The target is a DUF3168 domain-containing protein from Brucellaceae. Its binding site spreads across a face of beta strands and the neighboring loops, mixing hydrophobic side chains with charged ones.

Target sequence: MHLRYQILEKLKADLQPFIVTKNGRVSLMRARAIEQEDMPFFTIIHTGETSTPDGVILDEVTNQELARINRRLLVNVIIQFKGRSDPQREFDELAELVEQAIPPSHLGGLVIDIIPTASEMFIDPQTAQSLGSGRVVFEVSYRTFAGIPDRAA

The starting design, a 64-residue minibinder: NEEEEDDEPEVYVVELEGKVIVIIDRGGKDIRLYIFSDKGPMSVVVPADNPEEALEKLKKLLSQ

The predicted pose of the binder on its target:
């Protein structure tokens, strides 16, 4: 499995215990509609990745000198929530939980670092009263050897 | 309130060309799209019968 998918699965697992206090649900991508009874609903997806070379390093697994790649992955935690009477406050409480669940870390050796880079919600004064949407975006830095995308380097 | 199902929207989250699209389908002739991108959030309403049609129309708008 590609390392960036393993990263998404780990982030999902780390988020689950934090959203329990809101009776929230979390999933990676799903094709089915999100029901109001499952809100707040957290969707974890990636929206892009860039990479740069990081020299030639000995891979101790294969005992070969291989090109290493730095990768910067944009991961979005998309939040659907009930808009209630104060949707800004509701979103900020949910975003707080997300950032607490996903601190700067190495994710058990999968990554180099994780930092939040954007946090925003949709503000629509006409229709937002019963439904809110927002996201928290993270930049995830990780490394792989060229040709070996399924494990950290 | 058990009888609010007629007003309950179907909500979908999709990725399109590095953007996140939230599709809100209330069962009418129009579908609302929230678009999260590096330009910030924006909203558009498109005439469409289903989420797939709404996305195709959005793709055309974004290709401008």
């Amino acid at each position: 499995m590609h390392l960036r998918y393993q990263i998404l699965e780990k982030l999902k697992a780390d988020l689950q215990p934090f959203i329990v206090t809101k009776n929230g649900r979390v999933s990676l991508m799903r094709a089915r509609a999100i029901e109001q009874e499952d809100m707040p609903f957290f969707t974890i997806i990636h929206t892009g990745e860039t990479s740069t070379p990081d020299g030639v390093i000995l891979d101790e697994v294969t005992n070969q000198e291989l090109a290493r790649i730095n990768r910067r992955l944009l991961v979005n935690v998309i939040i659907q929530f009930k808009g209630r009477s104060d949707p800004q406050r509701e979103f900020d409480e949910l975003a707080e939980l997300v950032e607490q669940a996903i601190p700067p870390s190495h994710l058990g050796g999968l990554v180099i670092d994780i930092i939040p880079t954007a946090s925003e919600m949709f503000i629509d004064p006409q229709t937002a009263q019963s439904l809110g949407s927002g996201r928290v975006v993270f930049e995830v830095s990780y490394r792989t050897f060229a040709g070996i995308p399924d494990r950290a380097a | 309130n058990e009888e609010e199902e007629d007003d309950e929207p179907e909500v979908y989250v999709v990725e399109l060309e590095g953007k996140v699209i939230v599709i809100i389908d209330r069962g009418g002739k129009d579908i609302r799209l929230y678009i999260f991108s590096d330009k910030g959030p924006m909203s558009v309403v498109v005439p469409a019968d289903n989420p797939e049609e709404a996305l195709e129309k959005l793709k055309k708008l974004l290709s401008q």

The binder's four strands meet target residues including I78, F122 and R135. Each variant is built on the best design so far, called the baseline, and compared with it. All structures and binding outcomes here are computed predictions, not measurements.

## Variant 1: positions 13 and 32

Two substitutions come together: V to Q at position 13 and R to S at position 32. In the binder's first strand, V13 rests on target I78, while in its third, R32 forms a salt bridge with target D124.

The variant is predicted to bind far less strongly than the baseline, and it finds no reliable placement. Putting a polar group against I78 or removing the charge pair could each be responsible.

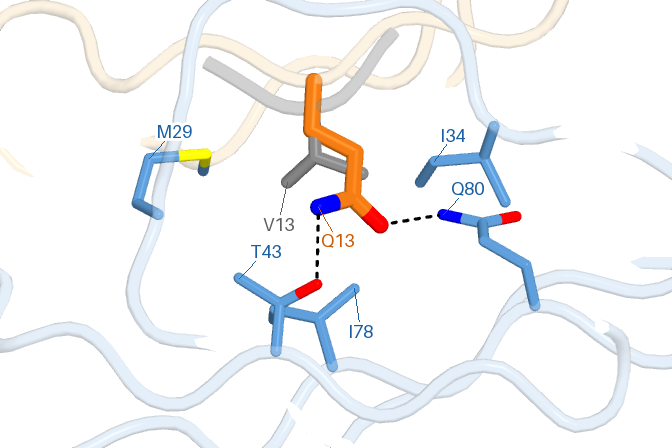
V to Q at position 13 near target T43, I78 and Q80, with the old side chain gray, the new one orange and target residues blue. Dashes in these pictures mark polar contacts in a single prediction; the text follows the consensus of the predictions, so the two can differ.

## Variant 2: position 11

The substitution is V to H at position 11. This first-strand valine touches target Q80 and shares a backbone hydrogen bond with target I34.

With histidine in place, modelled engagement is worse than the baseline's. H11 keeps those contacts and adds target M39, but binder R32 loses its salt bridge and binder E10 comes near the like-charged target E35. The larger ring may shift the binder unfavorably.

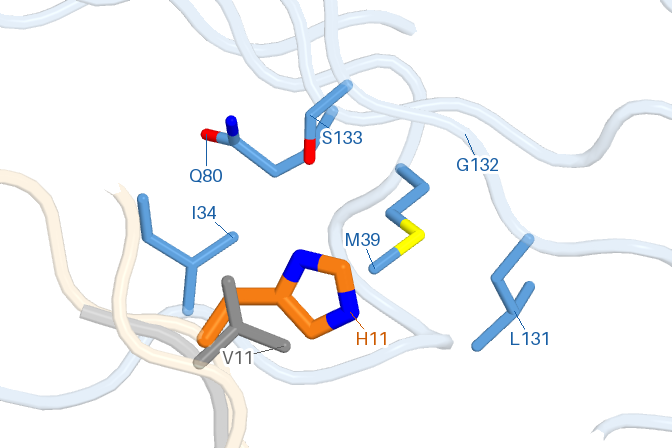
V to H at position 11, beside target I34, M39 and Q80.

## Variant 3: position 20

Next is V to A at position 20, where the second-strand valine lies against target I45, N76 and I78.

Judged against the baseline, the predicted hold is firmer. A20 retains only I78, while binder V22 gains contact with target Q80. A smaller side chain may let the strand settle more comfortably. A20 joins the baseline.

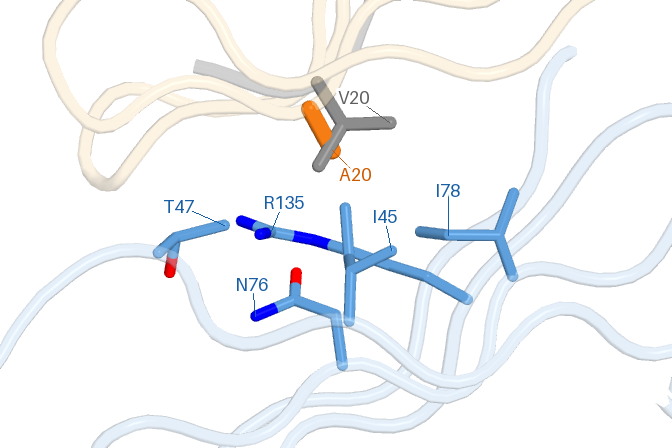
V to A at position 20, with target I45, N76 and I78.

## Variant 4: position 12

This variant changes Y to Q at position 12. The first-strand tyrosine leans on R32 and A33 of a target loop.

As a result, much of the predicted affinity is lost, and no dependable bound arrangement emerges. The ring probably gives that loop a broad surface that flexible glutamine cannot supply.

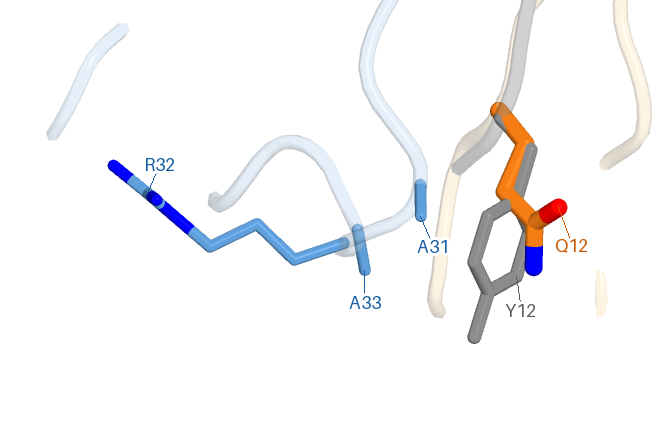
Y to Q at position 12, overlaid on the baseline's pose near target A31, R32 and A33.

## Variant 5: positions 8 and 37

Two loop residues change: E to D at position 8 and S to Y at position 37. E8 only grazes target Q36, and the backbone of S37 hydrogen-bonds to target R135.

Computed binding is far weaker than the baseline's. Yet D8 still grazes Q36 and Y37 keeps the hydrogen bond, so the contacts neither explain the drop nor single out a culprit.

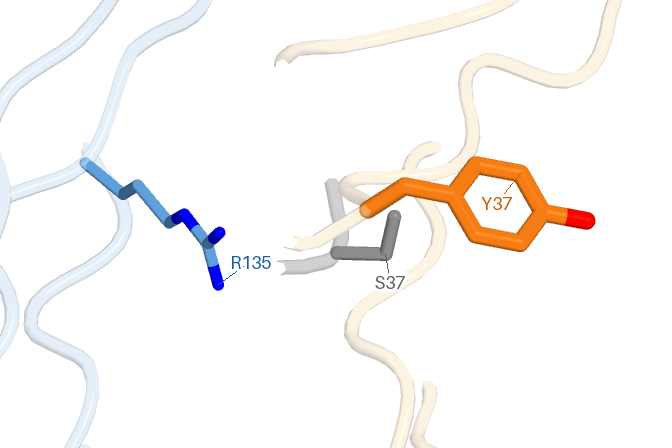
S to Y at position 37, next to target R135.

## Variant 6: position 36

Here the substitution is F to I at position 36. From the third strand, the phenylalanine covers target E120, F122, S133, G134 and R135.

With isoleucine there, the target is expected to be engaged far worse, and the binder has no convincing docked position. Hydrophobicity alone seems insufficient. A flat ring can lie close to the backbone around a glycine such as G134, which a branched side chain may not manage.

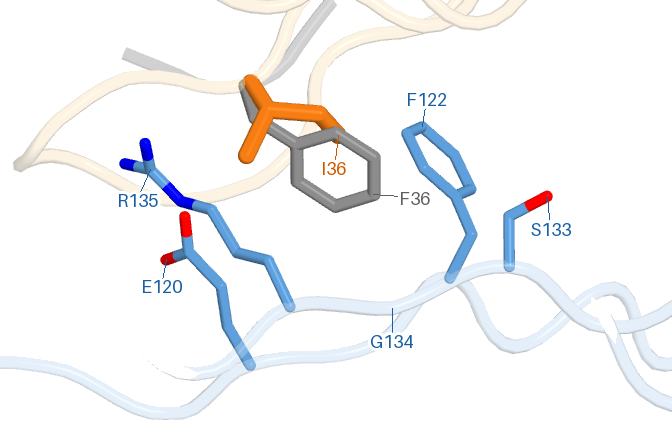
F to I at position 36, superimposed on the baseline's pose by target F122, G134 and R135.

## Variant 7: position 42

The change is M to I at position 42, a fourth-strand residue that just brushes target F122.

The modelled hold is about as firm as the baseline's. I42 is similarly peripheral. Elsewhere, binder R26 gains a salt bridge to target D124 and binder Y34 a hydrogen bond to its backbone, without evident benefit. The baseline keeps M42.

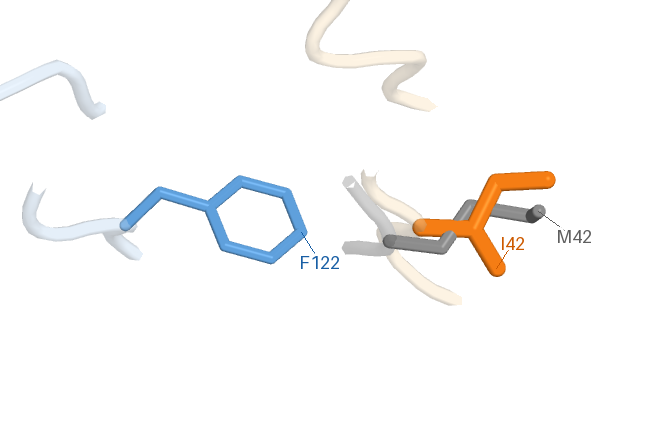
M to I at position 42, near target F122.

## Variant 8: positions 20 and 41

This variant pairs A to Q at position 20 with P to W at position 41. A20 touches target I78, and fourth-strand P41 sits against target E120 and F122.

Predicted affinity falls sharply, leaving no trustworthy complex to inspect. Both substitutions add bulk at contact points, so crowding is plausible, but their effects cannot be separated.

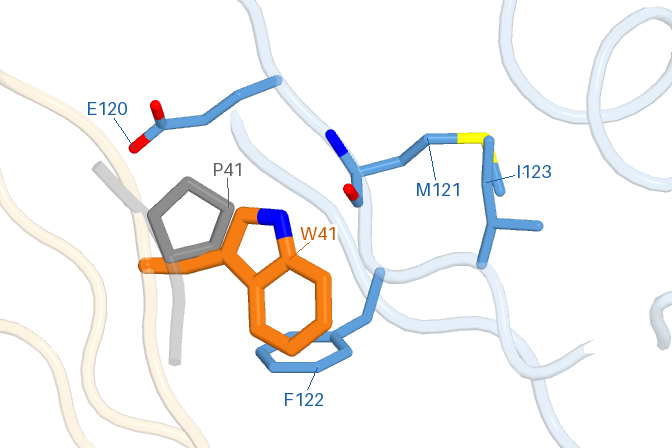
P to W at position 41, placed on the baseline's pose beside target E120, M121 and F122.

## Variant 9: position 43

The substitution is S to V at position 43, where the fourth-strand serine meets target F122.

The variant is predicted to bind about as strongly as the baseline. Valine still meets F122. Binder Y34 gains packing and a hydrogen bond with target D124, while binder E10 leaves target A33. These shifts may offset each other, and S43 stays.

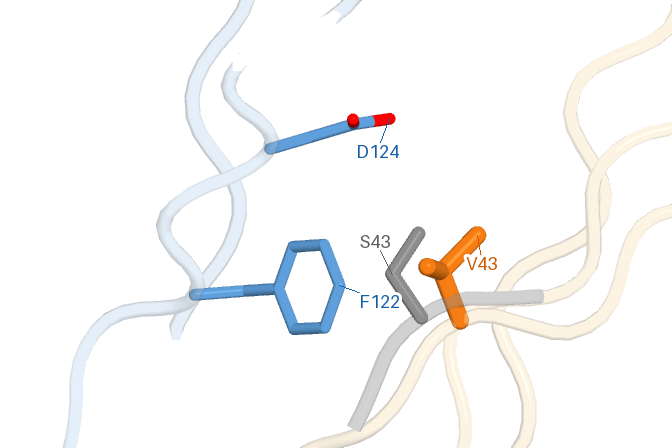
S to V at position 43, with target F122 and D124.

## Variant 10: position 19

Next comes K to N at position 19. This second-strand lysine makes only glancing contact with target T47.

With asparagine in place, computed engagement is about as good as before. N19 also skims T47, suggesting that this side chain and its charge contribute little. The substitution is not kept.

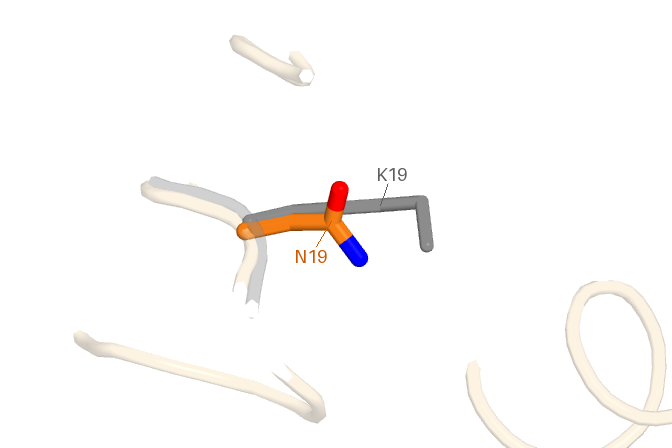
K to N at position 19, with no target residue near enough to show.

## Variant 11: position 36

This time the change is F to E at position 36, replacing the ring that spans target E120, F122 and the stretch from S133 to R135.

Against the baseline, the predicted hold is far looser, with no well-defined binding position. Glutamate could in principle pair with R135, but it would also sit near the acidic E120. Since isoleucine fares badly too, losing the ring is the likely common cause.

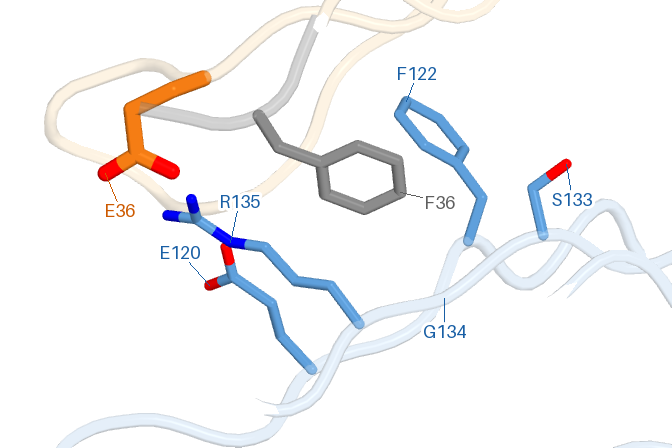
F to E at position 36, overlaid on the baseline's pose among target E120, F122 and R135.

## Variant 12: position 34

The substitution is Y to I at position 34. The third-strand tyrosine presses against target F122 and S133.

As a result, predicted affinity is gained. Binder I34 keeps F122 and gives up S133, while binder R32 adds a hydrogen bond to target Q126. The compact side chain may preserve hydrophobic packing while letting the arginine approach that loop. I34 is carried forward with A20.

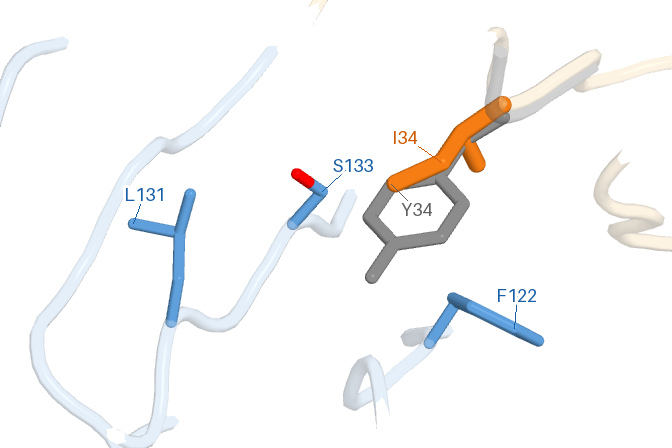
Y to I at position 34, facing target F122, L131 and S133.

## Variant 13: position 18

This variant changes G to Y at position 18, a loop residue that scarcely reaches target T47.

It is expected to bind less strongly than the baseline. The tyrosine only skims target T47 and G48, and binder R32 loses its hydrogen bond to target Q126. Glycine may allow a loop shape that tyrosine strains, and it stays.

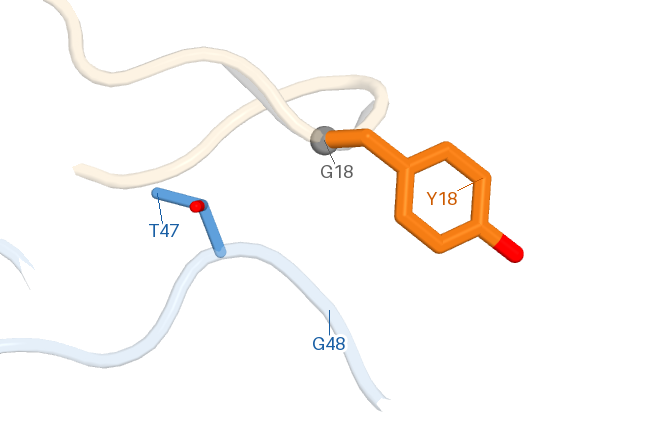
G to Y at position 18, near target T47 and G48.

## Variant 14: positions 7 and 34

Here D to K at position 7 accompanies I to F at position 34. The binder's loop residue D7 lightly touches target Q129, and its I34 rests on target F122.

With both in place, modelled engagement is far worse. K7 has no consistent partner, F34 contacts target F122, D124 and S133, and binder I24 loses target L131. A ring at 34 may be too bulky, consistent with isoleucine beating tyrosine, but the charge reversal could also be to blame.

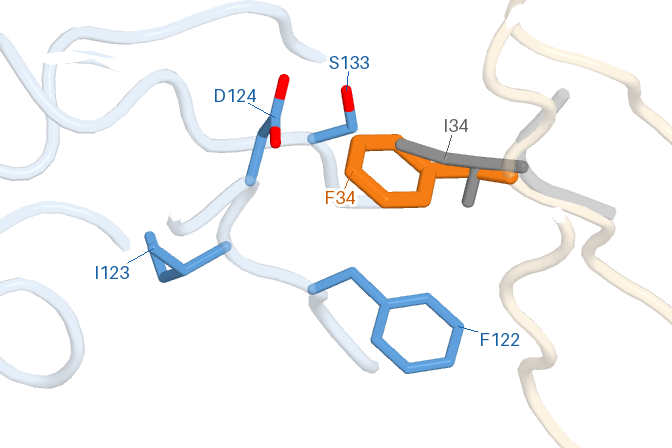
I to F at position 34, with target F122, D124 and S133.

## Variant 15: positions 9 and 10

The substitutions are P to T at position 9 and E to K at position 10. Loop residue P9 lies against target Q36, and first-strand E10 against target A33.

Compared with the baseline, the computed hold is firmer. K10 keeps A33 and forms a salt bridge with target E35, while T9 touches target L131. Binder Y12 loses target R32, and binder I24 loses L131. The new charge pair is a plausible reason for the gain, though neither substitution is tested alone. Both enter the baseline.

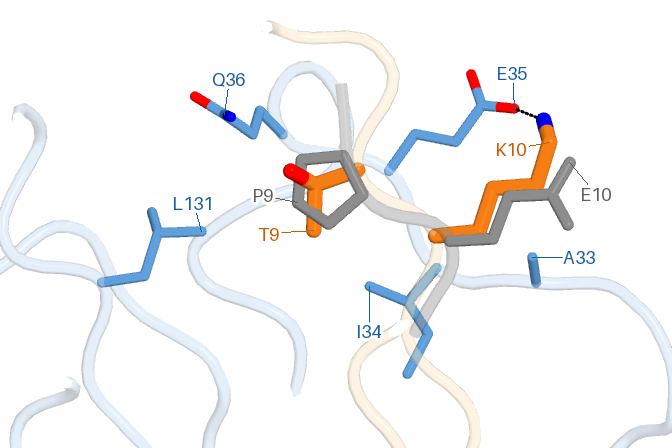
P to T at position 9 and E to K at position 10, with target A33, E35, Q36 and L131.

## Variant 16: position 11

The change is V to I at position 11, where valine contacts target Q80 and hydrogen-bonds to the backbone of target I34.

Predicted affinity is essentially neither gained nor lost. Isoleucine preserves those interactions and adds packing against target I34, but binder T9 loses target L131 and binder R26 loses target T127. A branched hydrophobic residue seems to fit here better than histidine. V11 remains.

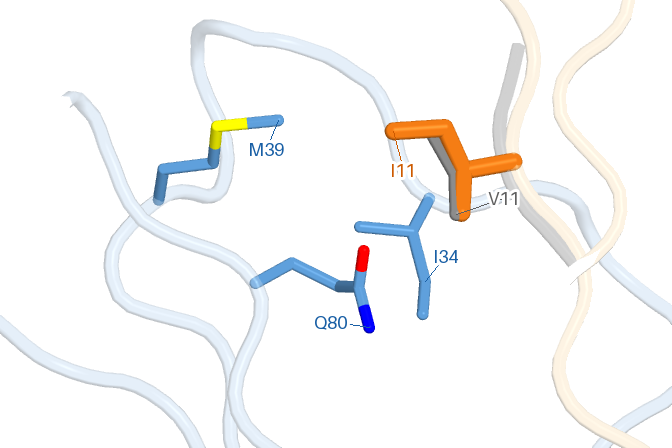
V to I at position 11, beside target I34, M39 and Q80.

## What the target wants

The best design overall: NEEEEDDETKVYVVELEGKAIVIIDRGGKDIRLIIFSDKGPMSVVVPADNPEEALEKLKKLLSQ

It carries P to T at position 9, E to K at position 10, V to A at position 20 and Y to I at position 34. It is predicted to bind far better than the start, with a confidently modelled interface.

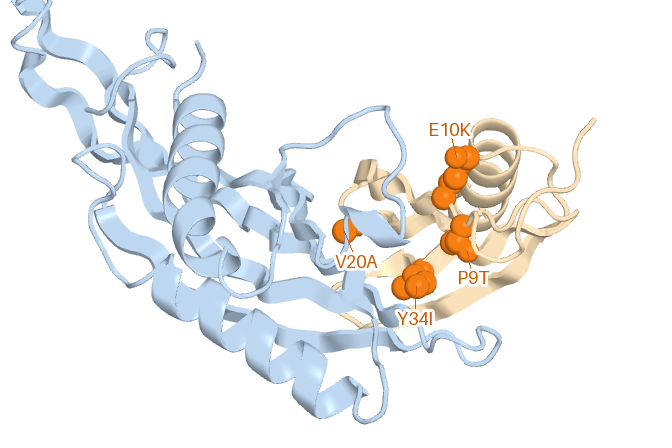
The whole final complex, with the target pale blue, the binder pale orange and side chains that differ from the start as orange spheres.

The predictions favor aromatic rings at binder positions 12 and 36: tyrosine against target A33, and phenylalanine over target E120 and S133 to R135. They favor less bulk elsewhere, with alanine at 20 against target I78 and isoleucine at 34 against target F122. Position 11 suits valine or isoleucine, its backbone bonded to target I34.

The favored design also matches the target's acids with positive residues, pairing binder K10 with E35 and binder R32 with D124, and it retains binder V13, S37 and P41. The evidence for all these comes from paired substitutions, so their individual importance is less certain. Binder positions 19, 42 and 43 tolerate the changes tried.

The predictions argue against removing the rings at 12 and 36, putting histidine at 11 or tyrosine at 18, and, more tentatively, adding bulk at 20, 34, 37 or 41. On this surface, how well a side chain fits appears to matter more than how much of the target it touches.